The target is a bacterial thioesterase domain-containing protein, possibly one domain of it: MSETNNLMETLGITFTHLSSGKVEAVMPVTKSVCQPFGILHGGATIALAESVAGQGSLFLCTQDEKPAGTQVSCNHLSAVKEGDTVHATGTILHLGKTTHLWNIDITTSGGRLVSSVRVLNTILK

The starting antibody Fv, with heavy and light chains each numbered sequentially: VH: EVQLVESGGGLVQPGGSLRLSCAASGFTDDVYWMHWVRQAPGKGLEWVASIIPEFDYTSYADSVKGRFTISADTSKNTAYLQMNSLRAEDTAVYYCAREYTGPGVLSPNTLGYWGQGTLVTVSS VL: DIQMTQSPSSLSASVGDRVTITCRASQSISSYLAWYQQKPGKAPKLLIYSASNLQSGVPSRFSGSRSGTDFTLTISSLQPEDFATYYCQQAYRYPLTFGQGTKVEIK

Backbone model:
């Protein structure tokens, strides 16, 4: 397969668990996802969380439904240095016909909480 | 040990109704799809309806919309399929099935667990 | 709806043969495809999920692969217990849809 240009591949996001209502993913903390001084960029963390919620919602949708992130709330709670890997655990909190609400906790490999994220997906037809 | 047991099948006249039950045991997940899949005699598999019980979140095949209603009682770990306005083409073995949700699984909407089925015959 | 076209409808084979069954999706489903085995009078049994991952307890002679929208189930050396009907199923979008099945018979 030729090279693919999408944000998840660019950031190195890999899904490690996909079931209805629970999604897990990892993202290596490489130089490309850090701010200039070697600390994981909070925006990259949010991109990881949105990727988790988007993928989770997609498998709950019909072919005519498209999940779109319409709100993200994130608390960044600790710094992560280049060389670590962050782990996202997404769980569904609300599953309706027009909205899905996901909770995503992002931790270091050692289990330290990095960010606490809520993502609201609106289900478009 | 995980188990799914269907009941409620039988012989019914066209236009009649039946209610199928699927009792689940040995499962620990709070959020999961439970499915009904049917197989007409000598034919292939056809998805019928699904529910995520915690949210009463349902989906139906076009062939059964408006006639079948899927529901669940989480306190009994049981899903139901209410089948109304039955037709000859609804004759099938009805299986309940549940998605596989072990740690590290990368297989959403995959039917990992199946009951042994209950036969519904719609005939004059 | 995503149509799953399975071929062949049936095949005859001998113990020890390599058997290949194909399934084509009418649109991209990424790798979200499952394979099931069903013996007469029994419920289907999951063999492969996500196109190529063997379910626990499934013998290693079974394998799955993907090329675009074409999916293949391979049995490398057919055993007596493998005579059954095989179904593919896309697990990408509702409505969930199955191929029509491939009956593998002893010759």
């Amino acid at each position: 397969m030729s090279e693919t240009n999408n944000l998840m591949e660019t950031l190195g996001i890999t899904f490690t668990h996909l079931s209805s209502g629970k999604v897990e993913a990892v993202m290596p903390v490489t130089k490309s996802v850090c701010q200039p001084f070697g600390i994981l960029h909070g925006g990259a963390t949010i991109a990881l969380a949105e990727s988790v919620a988007g993928q989770g919602s997609l498998f709950l949708c019909t072919q005519d439904e498209k999940p779109a992130g319409t709100q993200v709330s994130c608390n960044h709670l600790s710094a992560v240095k280049e060389g670590d890997t962050v782990h996202a655990t997404g769980t569904i909190l609300h599953l309706g016909k027009t909205t899905h609400l996901w909770n995503i906790d992002i931790t270091t490999s050692g289990g330290r909480l990095v960010s606490s994220v809520r993502v609201l997906n609106t289900i478009l037809k | 040990e995980v188990q799914l047991v269907e009941s409620g099948g039988g012989l019914v006249q066209p236009g009649g109704s039946l209610r199928l039950s699927c009792a689940a045991s040995g499962f620990t997940d709070d959020v999961y799809w439970m499915h009904w899949v049917r197989q007409a005699p000598g034919k292939g598999l056809e998805w019928v309806a699904s529910i995520i019980p915690e949210f009463d979140y349902t989906s139906y095949a076009d062939s059964v919309k408006g006639r079948f209603t899927i529901s669940a009682d989480t306190s009994k770990n049981t899903a139901y399929l209410q089948m109304n306005s039955l037709r000859a083409e609804d004759t099938a073995v009805y299986y309940c099935a549940r998605e596989y949700t072990g740690p590290g699984v990368l297989s959403p909407n995959t039917l990992g667990y199946w009951g042994q089925g209950t036969l519904v015959t719609v005939s004059s | 709806d995503i149509q799953m076209t399975q071929s062949p409808s049936s095949l005859s084979a001998s113990v020890g043969d390599r058997v290949t069954i194909t399934c084509r999706a009418s649109q991209s489903i990424s790798s979200y495809l499952a394979w099931y085995q069903q013996k007469p009078g029994k419920a289907p049994k999951l063999l492969i999920y996500s196109a190529s991952n063997l379910q626990s307890g499934v013998p290693s002679r079974f394998s799955g692969s993907r090329s675009g929208t074409d999916f293949t189930l391979t049995i490398s050396s057919l055993q007596p217990e493998d005579f059954a009907t095989y179904y593919c199923q896309q697990a990408y979008r509702y409505p969930l849809t199955f191929g029509q099945g491939t009956k593998v018979e002893i010759k």

All structures and binding outcomes here are computational predictions, and none has been measured.

Do heavy V31→P, W33→M and G104→K together bring stronger predicted binding than the starting design, our first reference? No; the variant matches it. In CDR-H1, methionine still rests against target S20 but loses tryptophan's hydrogen bond to it and its contact with target L60. The other two positions only graze the target to begin with. The contacts given up seem dispensable, at least in this combination.

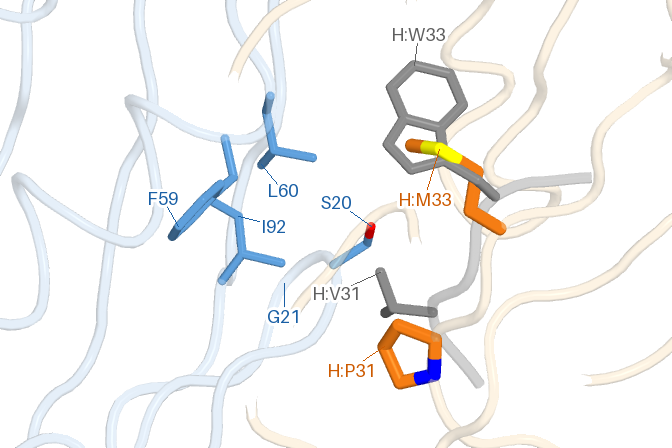
Heavy W33→M and V31→P near target S20, L60 and I92, with old side chains gray, new ones orange and target residues blue. These views use one predicted model apiece and draw its polar contacts as dashes; only those that persist from model to model count as bonds in the text.

True or false: heavy V105→W and the reference are predicted to bind about equally? False; the variant does worse. This CDR-H3 position keeps its backbone pairing with target L18 but loses its backbone hydrogen bond to target H17, and heavy Y57 loses its bond to target L60. The large indole may disturb how the loop lies along the target strand.

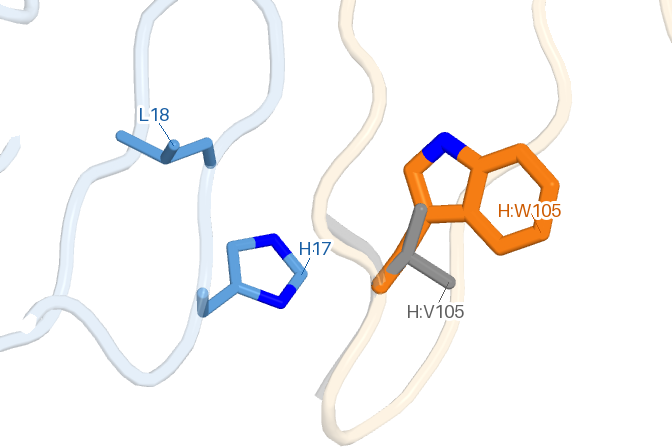
Heavy V105→W beside target H17 and L18.

Where does a variant with heavy G102→A, S107→D and P108→N stand in predicted binding? Far behind the reference, with no reliable placement on the target. In the reference, these CDR-H3 residues supply backbone hydrogen bonds to target H17 and L18, and the proline lies against target L18, S19 and F59. Polar replacements plausibly suit this partly hydrophobic patch poorly, but no single mutation can be blamed.

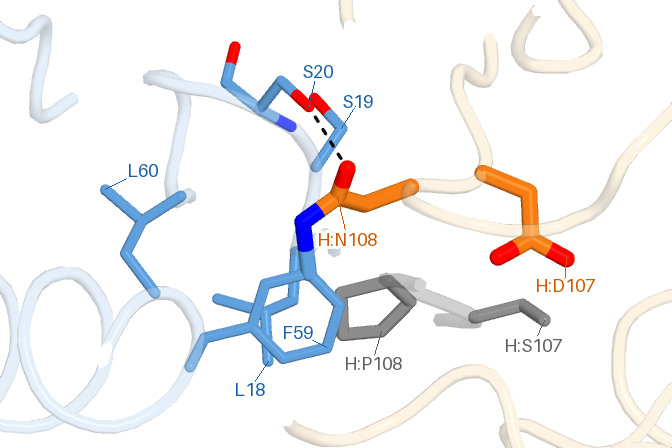
Heavy P108→N and S107→D with target L18, S19 and F59.

Does heavy Y57→S make the modelled binder stickier? No, much less sticky, and its bound position becomes uncertain. The CDR-H2 tyrosine lies across target L95, G96 and K97 and hydrogen-bonds to the backbone of target L60. Serine keeps a hydroxyl but probably lacks the reach and surface for either job.

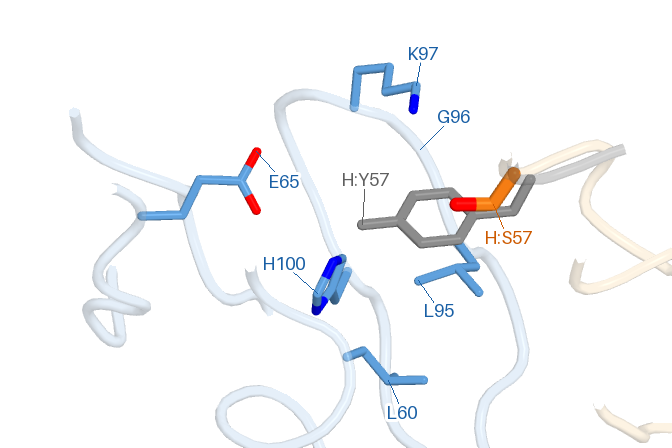
Heavy Y57→S, laid onto the reference's pose, with target L60, L95, G96 and K97.

Is heavy G102→E expected to strengthen binding? Yes, and it becomes the reference. Glycine and glutamate make the same backbone hydrogen bond to target H17, so the contacts do not explain the gain. One possibility is that replacing a flexible glycine steadies CDR-H3.

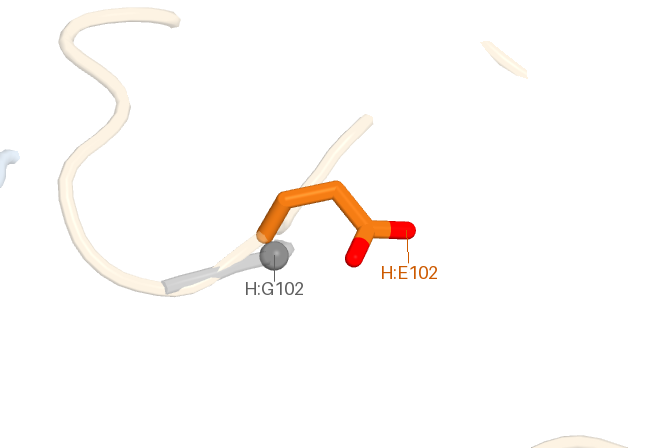
Heavy G102→E, with no target residue close enough to be drawn.

Claim: combining heavy W33→S, heavy F55→Y and light Y94→P leaves predicted binding about the same. True or false? False; it improves, and all three are carried forward. In CDR-H2, Y55 keeps its ring against target I92, L93 and L95 and adds a hydrogen bond to the I92 backbone. Heavy S33 only brushes target S20, which heavy I52 now contacts. In CDR-L3, P94 preserves the backbone pairing with target Q63. The new tyrosine bond is an appealing explanation, but the credit cannot be divided.

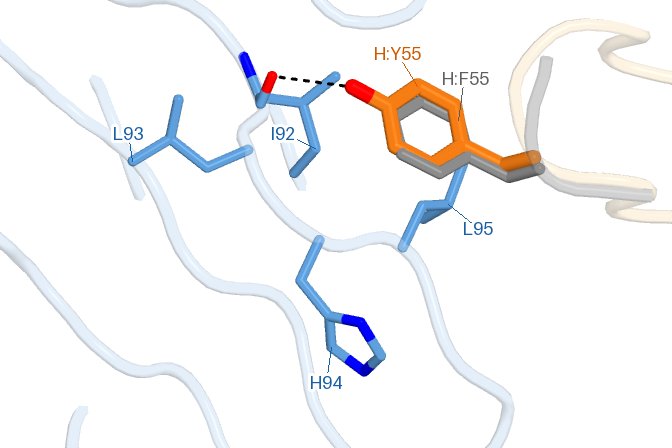
Heavy F55→Y against target I92, L93, H94 and L95.

How does heavy P103→H compare with the reference in modelled binding? It is level, and the reference stands. The CDR-H3 proline only skims target H17, whereas histidine hydrogen-bonds to target E24. Meanwhile heavy E102 loses its backbone bond to target H17, so gain and loss may cancel.

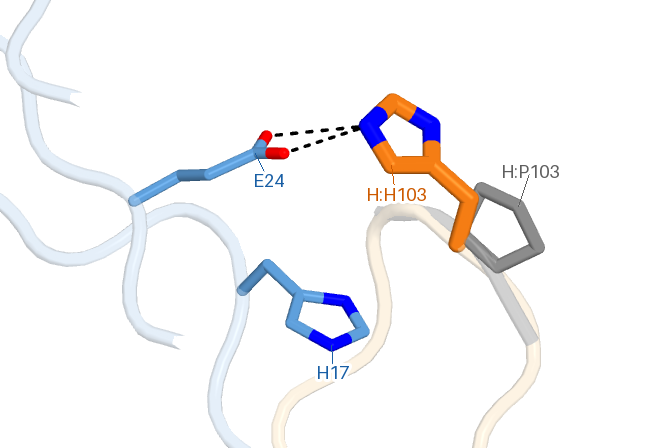
Heavy P103→H with target H17 and E24.

Is the binder predicted to be stickier with heavy V105→S? No, about equally sticky. Serine keeps the backbone pairing with target L18, although heavy E102 again loses its bond to target H17. This position appears to work through its main chain, accepting a small side chain more readily than tryptophan.

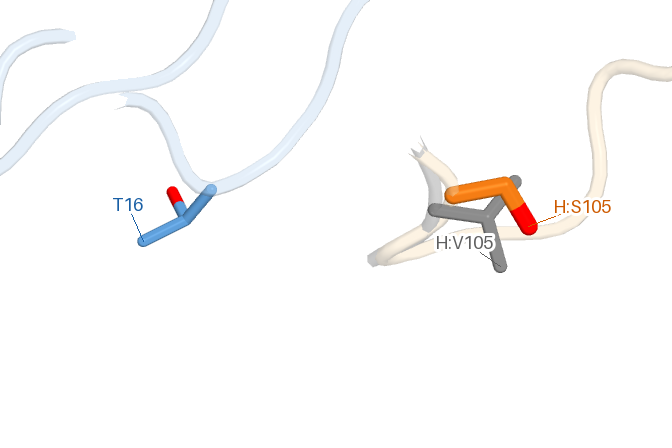
Heavy V105→S near target T16.

Does heavy I52→V bring about stronger computed binding? Yes, and this variant is the new reference. The shorter CDR-H2 side chain trades contact with target S20 for hydrophobic target L95. Heavy Y57 gains contact with target L60, and light R93 hydrogen-bonds to the backbone of target L58. Removing one carbon may let both chains settle more closely.

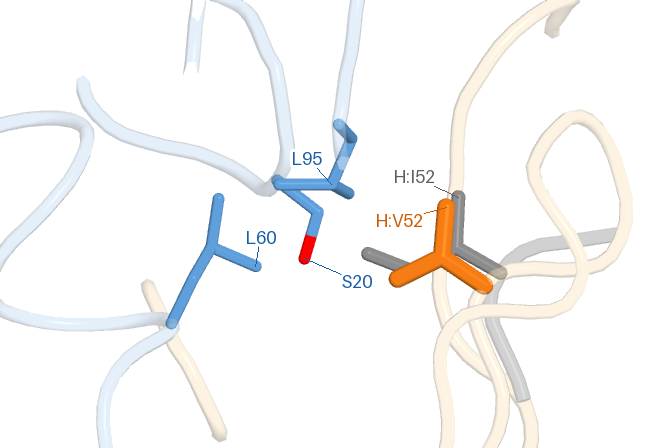
Heavy I52→V among target S20, L60 and L95.

True or false: a variant with heavy G104→I, heavy S107→R and light S30→F is expected to bind about as well as the reference? False; it does far worse. Heavy positions 104 and 107 lose their backbone hydrogen bonds to target H17 and L18, while light position 30, in CDR-L1, makes no lasting contact either way. CDR-H3 probably loses its fit along the strand, though the mutation responsible is not isolated.

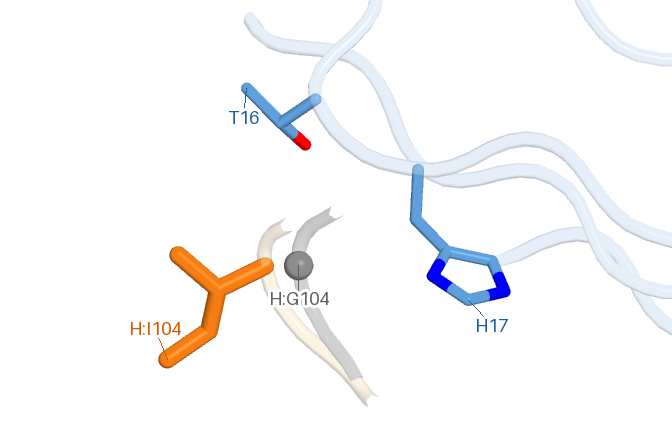
Heavy G104→I beside target T16 and H17.

Where does heavy L106→I stand in predicted binding? Level with the reference, so leucine stays. Either residue lies along target F15, T16, H17 and L18, and heavy V105 regains a backbone bond to H17 without evident benefit. This CDR-H3 site seems content with either shape of hydrophobic side chain.

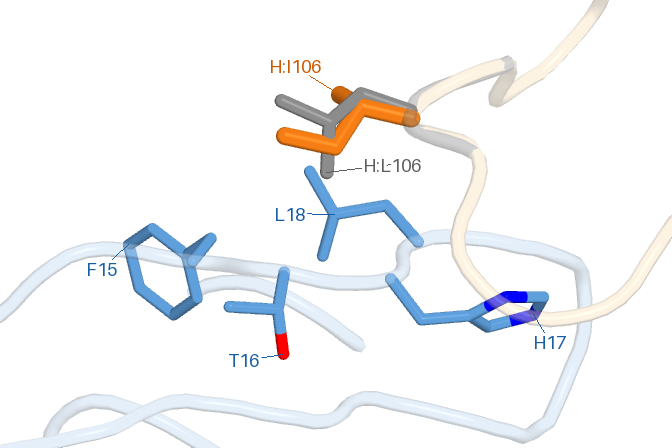
Heavy L106→I along target F15, T16, H17 and L18.

Does heavy E99→M make the binder stickier in the prediction? No, far less sticky. This CDR-H3 glutamate hydrogen-bonds to both the side chain and backbone of target S20. Methionine still touches target S19 and S20 but makes neither bond, and heavy G104 and S107 lose their backbone bonds too. The carboxylate appears to anchor the whole loop.

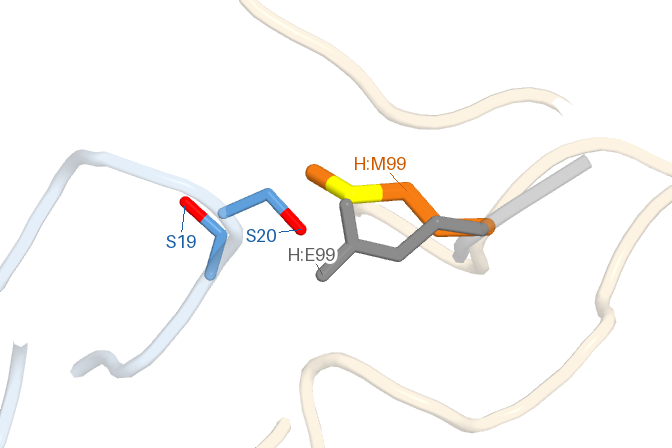
Heavy E99→M with target S19 and S20.

Does heavy T101→A strengthen modelled binding? No; it matches the reference. The CDR-H3 threonine rests against target S19, while alanine only grazes S19 and H17. That contact apparently contributes little.

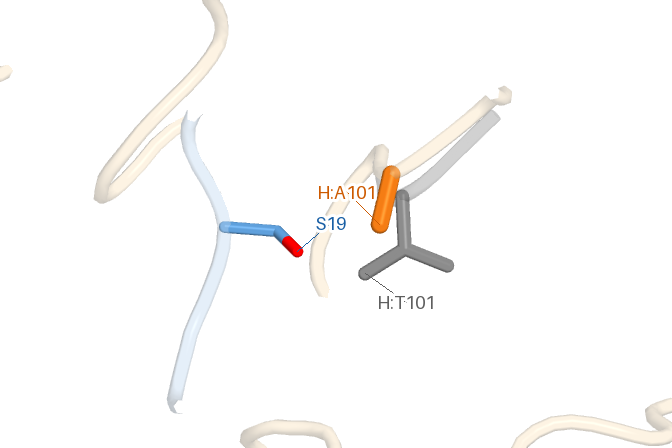
Heavy T101→A near target S19.

Claim: heavy G104→F and the reference have about equal predicted binding. True or false? True. Phenylalanine keeps the backbone hydrogen bond to target H17, and heavy V105 adds its own. Bulk alone is evidently tolerated here, which turns suspicion in the earlier G104→I trial toward isoleucine's branching or the accompanying mutations, notably heavy S107→R.

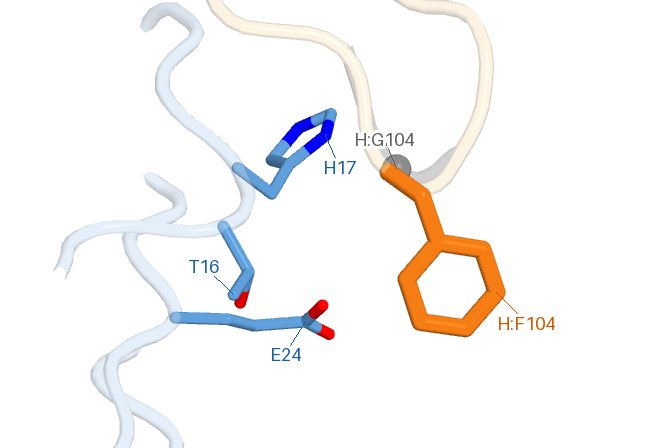
Heavy G104→F with target T16, H17 and E24.

Where does heavy E99→R place the binder in computed binding? Far behind the reference. Arginine touches target S19 but loses the bonds to S20, and heavy Y55 loses contact with target L93 and H94. Like methionine, arginine cannot stand in for a carboxylate, which suggests that S20 needs a good hydrogen-bond acceptor opposite it.

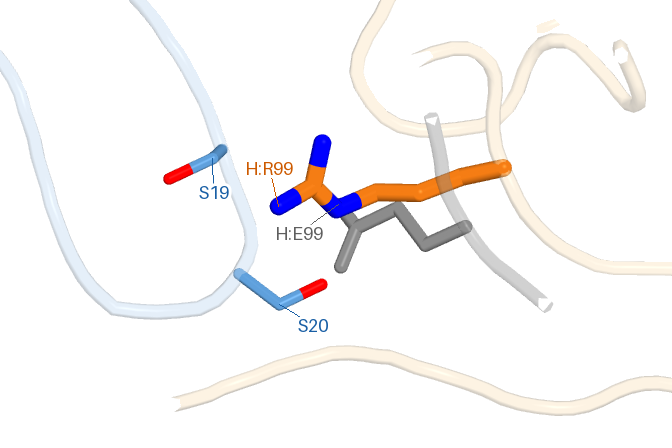
Heavy E99→R with target S19 and S20.

Are heavy Y32→T, heavy V52→Q and light P95→H together predicted to make the binder stickier? No, less sticky. Heavy position 32, in CDR-H1, loses a faint contact with target S20. Q52 still touches target L95, but heavy Y57 loses its hold on target L60. Light H95, in CDR-L3, exchanges proline's contact and backbone bond with target Q63 for contact with T62. Light P94 gains contacts with target F59, L60 and C61, apparently too little to compensate, and the cause could lie in either chain.

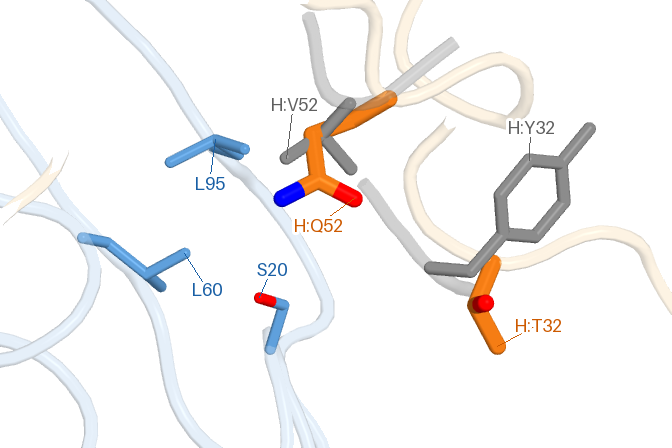
Heavy V52→Q and Y32→T with target S20, L60 and L95.

The best design overall carries heavy W33→S, I52→V, F55→Y and G102→E with light Y94→P. It is predicted to bind far better than the start, through a confidently modelled interface: VH: EVQLVESGGGLVQPGGSLRLSCAASGFTDDVYSMHWVRQAPGKGLEWVASIVPEYDYTSYADSVKGRFTISADTSKNTAYLQMNSLRAEDTAVYYCAREYTEPGVLSPNTLGYWGQGTLVTVSS VL: DIQMTQSPSSLSASVGDRVTITCRASQSISSYLAWYQQKPGKAPKLLIYSASNLQSGVPSRFSGSRSGTDFTLTISSLQPEDFATYYCQQAYRPPLTFGQGTKVEIK

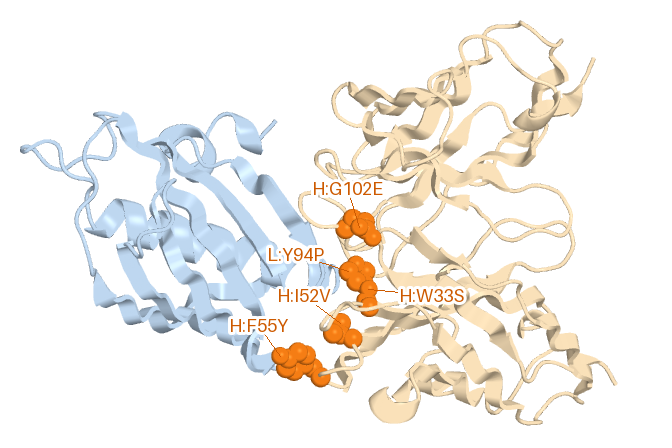
The final complex, with the target pale blue, the binder pale orange and side chains that differ from the start as orange spheres.

Against this target, the predictions favor a CDR-H3 whose backbone bonds to the strand at target H17 and L18, with glutamate at heavy 99 bonding to target S20. Leucine or isoleucine suits heavy 106, and glutamate is preferred to glycine at heavy 102. Heavy S107 and P108 are best retained, although they were changed only alongside other mutations. Heavy 101, 103 and 104 tolerate some substitutions without gain.

Around target I92 to G96 and L60, the predictions favor a compact valine at heavy 52 and tyrosines at heavy 55 and 57, whose rings cover the surface while their hydroxyls reach target backbone. The light chain completes the modelled interface, with Y32 and Y92 against target F59, and R93, P94 and P95 holding target Q63; these were not tested singly. The changes to avoid are losing the carboxylate at heavy 99, shrinking heavy 57 to serine, placing tryptophan at heavy 105, and combinations that break CDR-H3's backbone pairing with the target.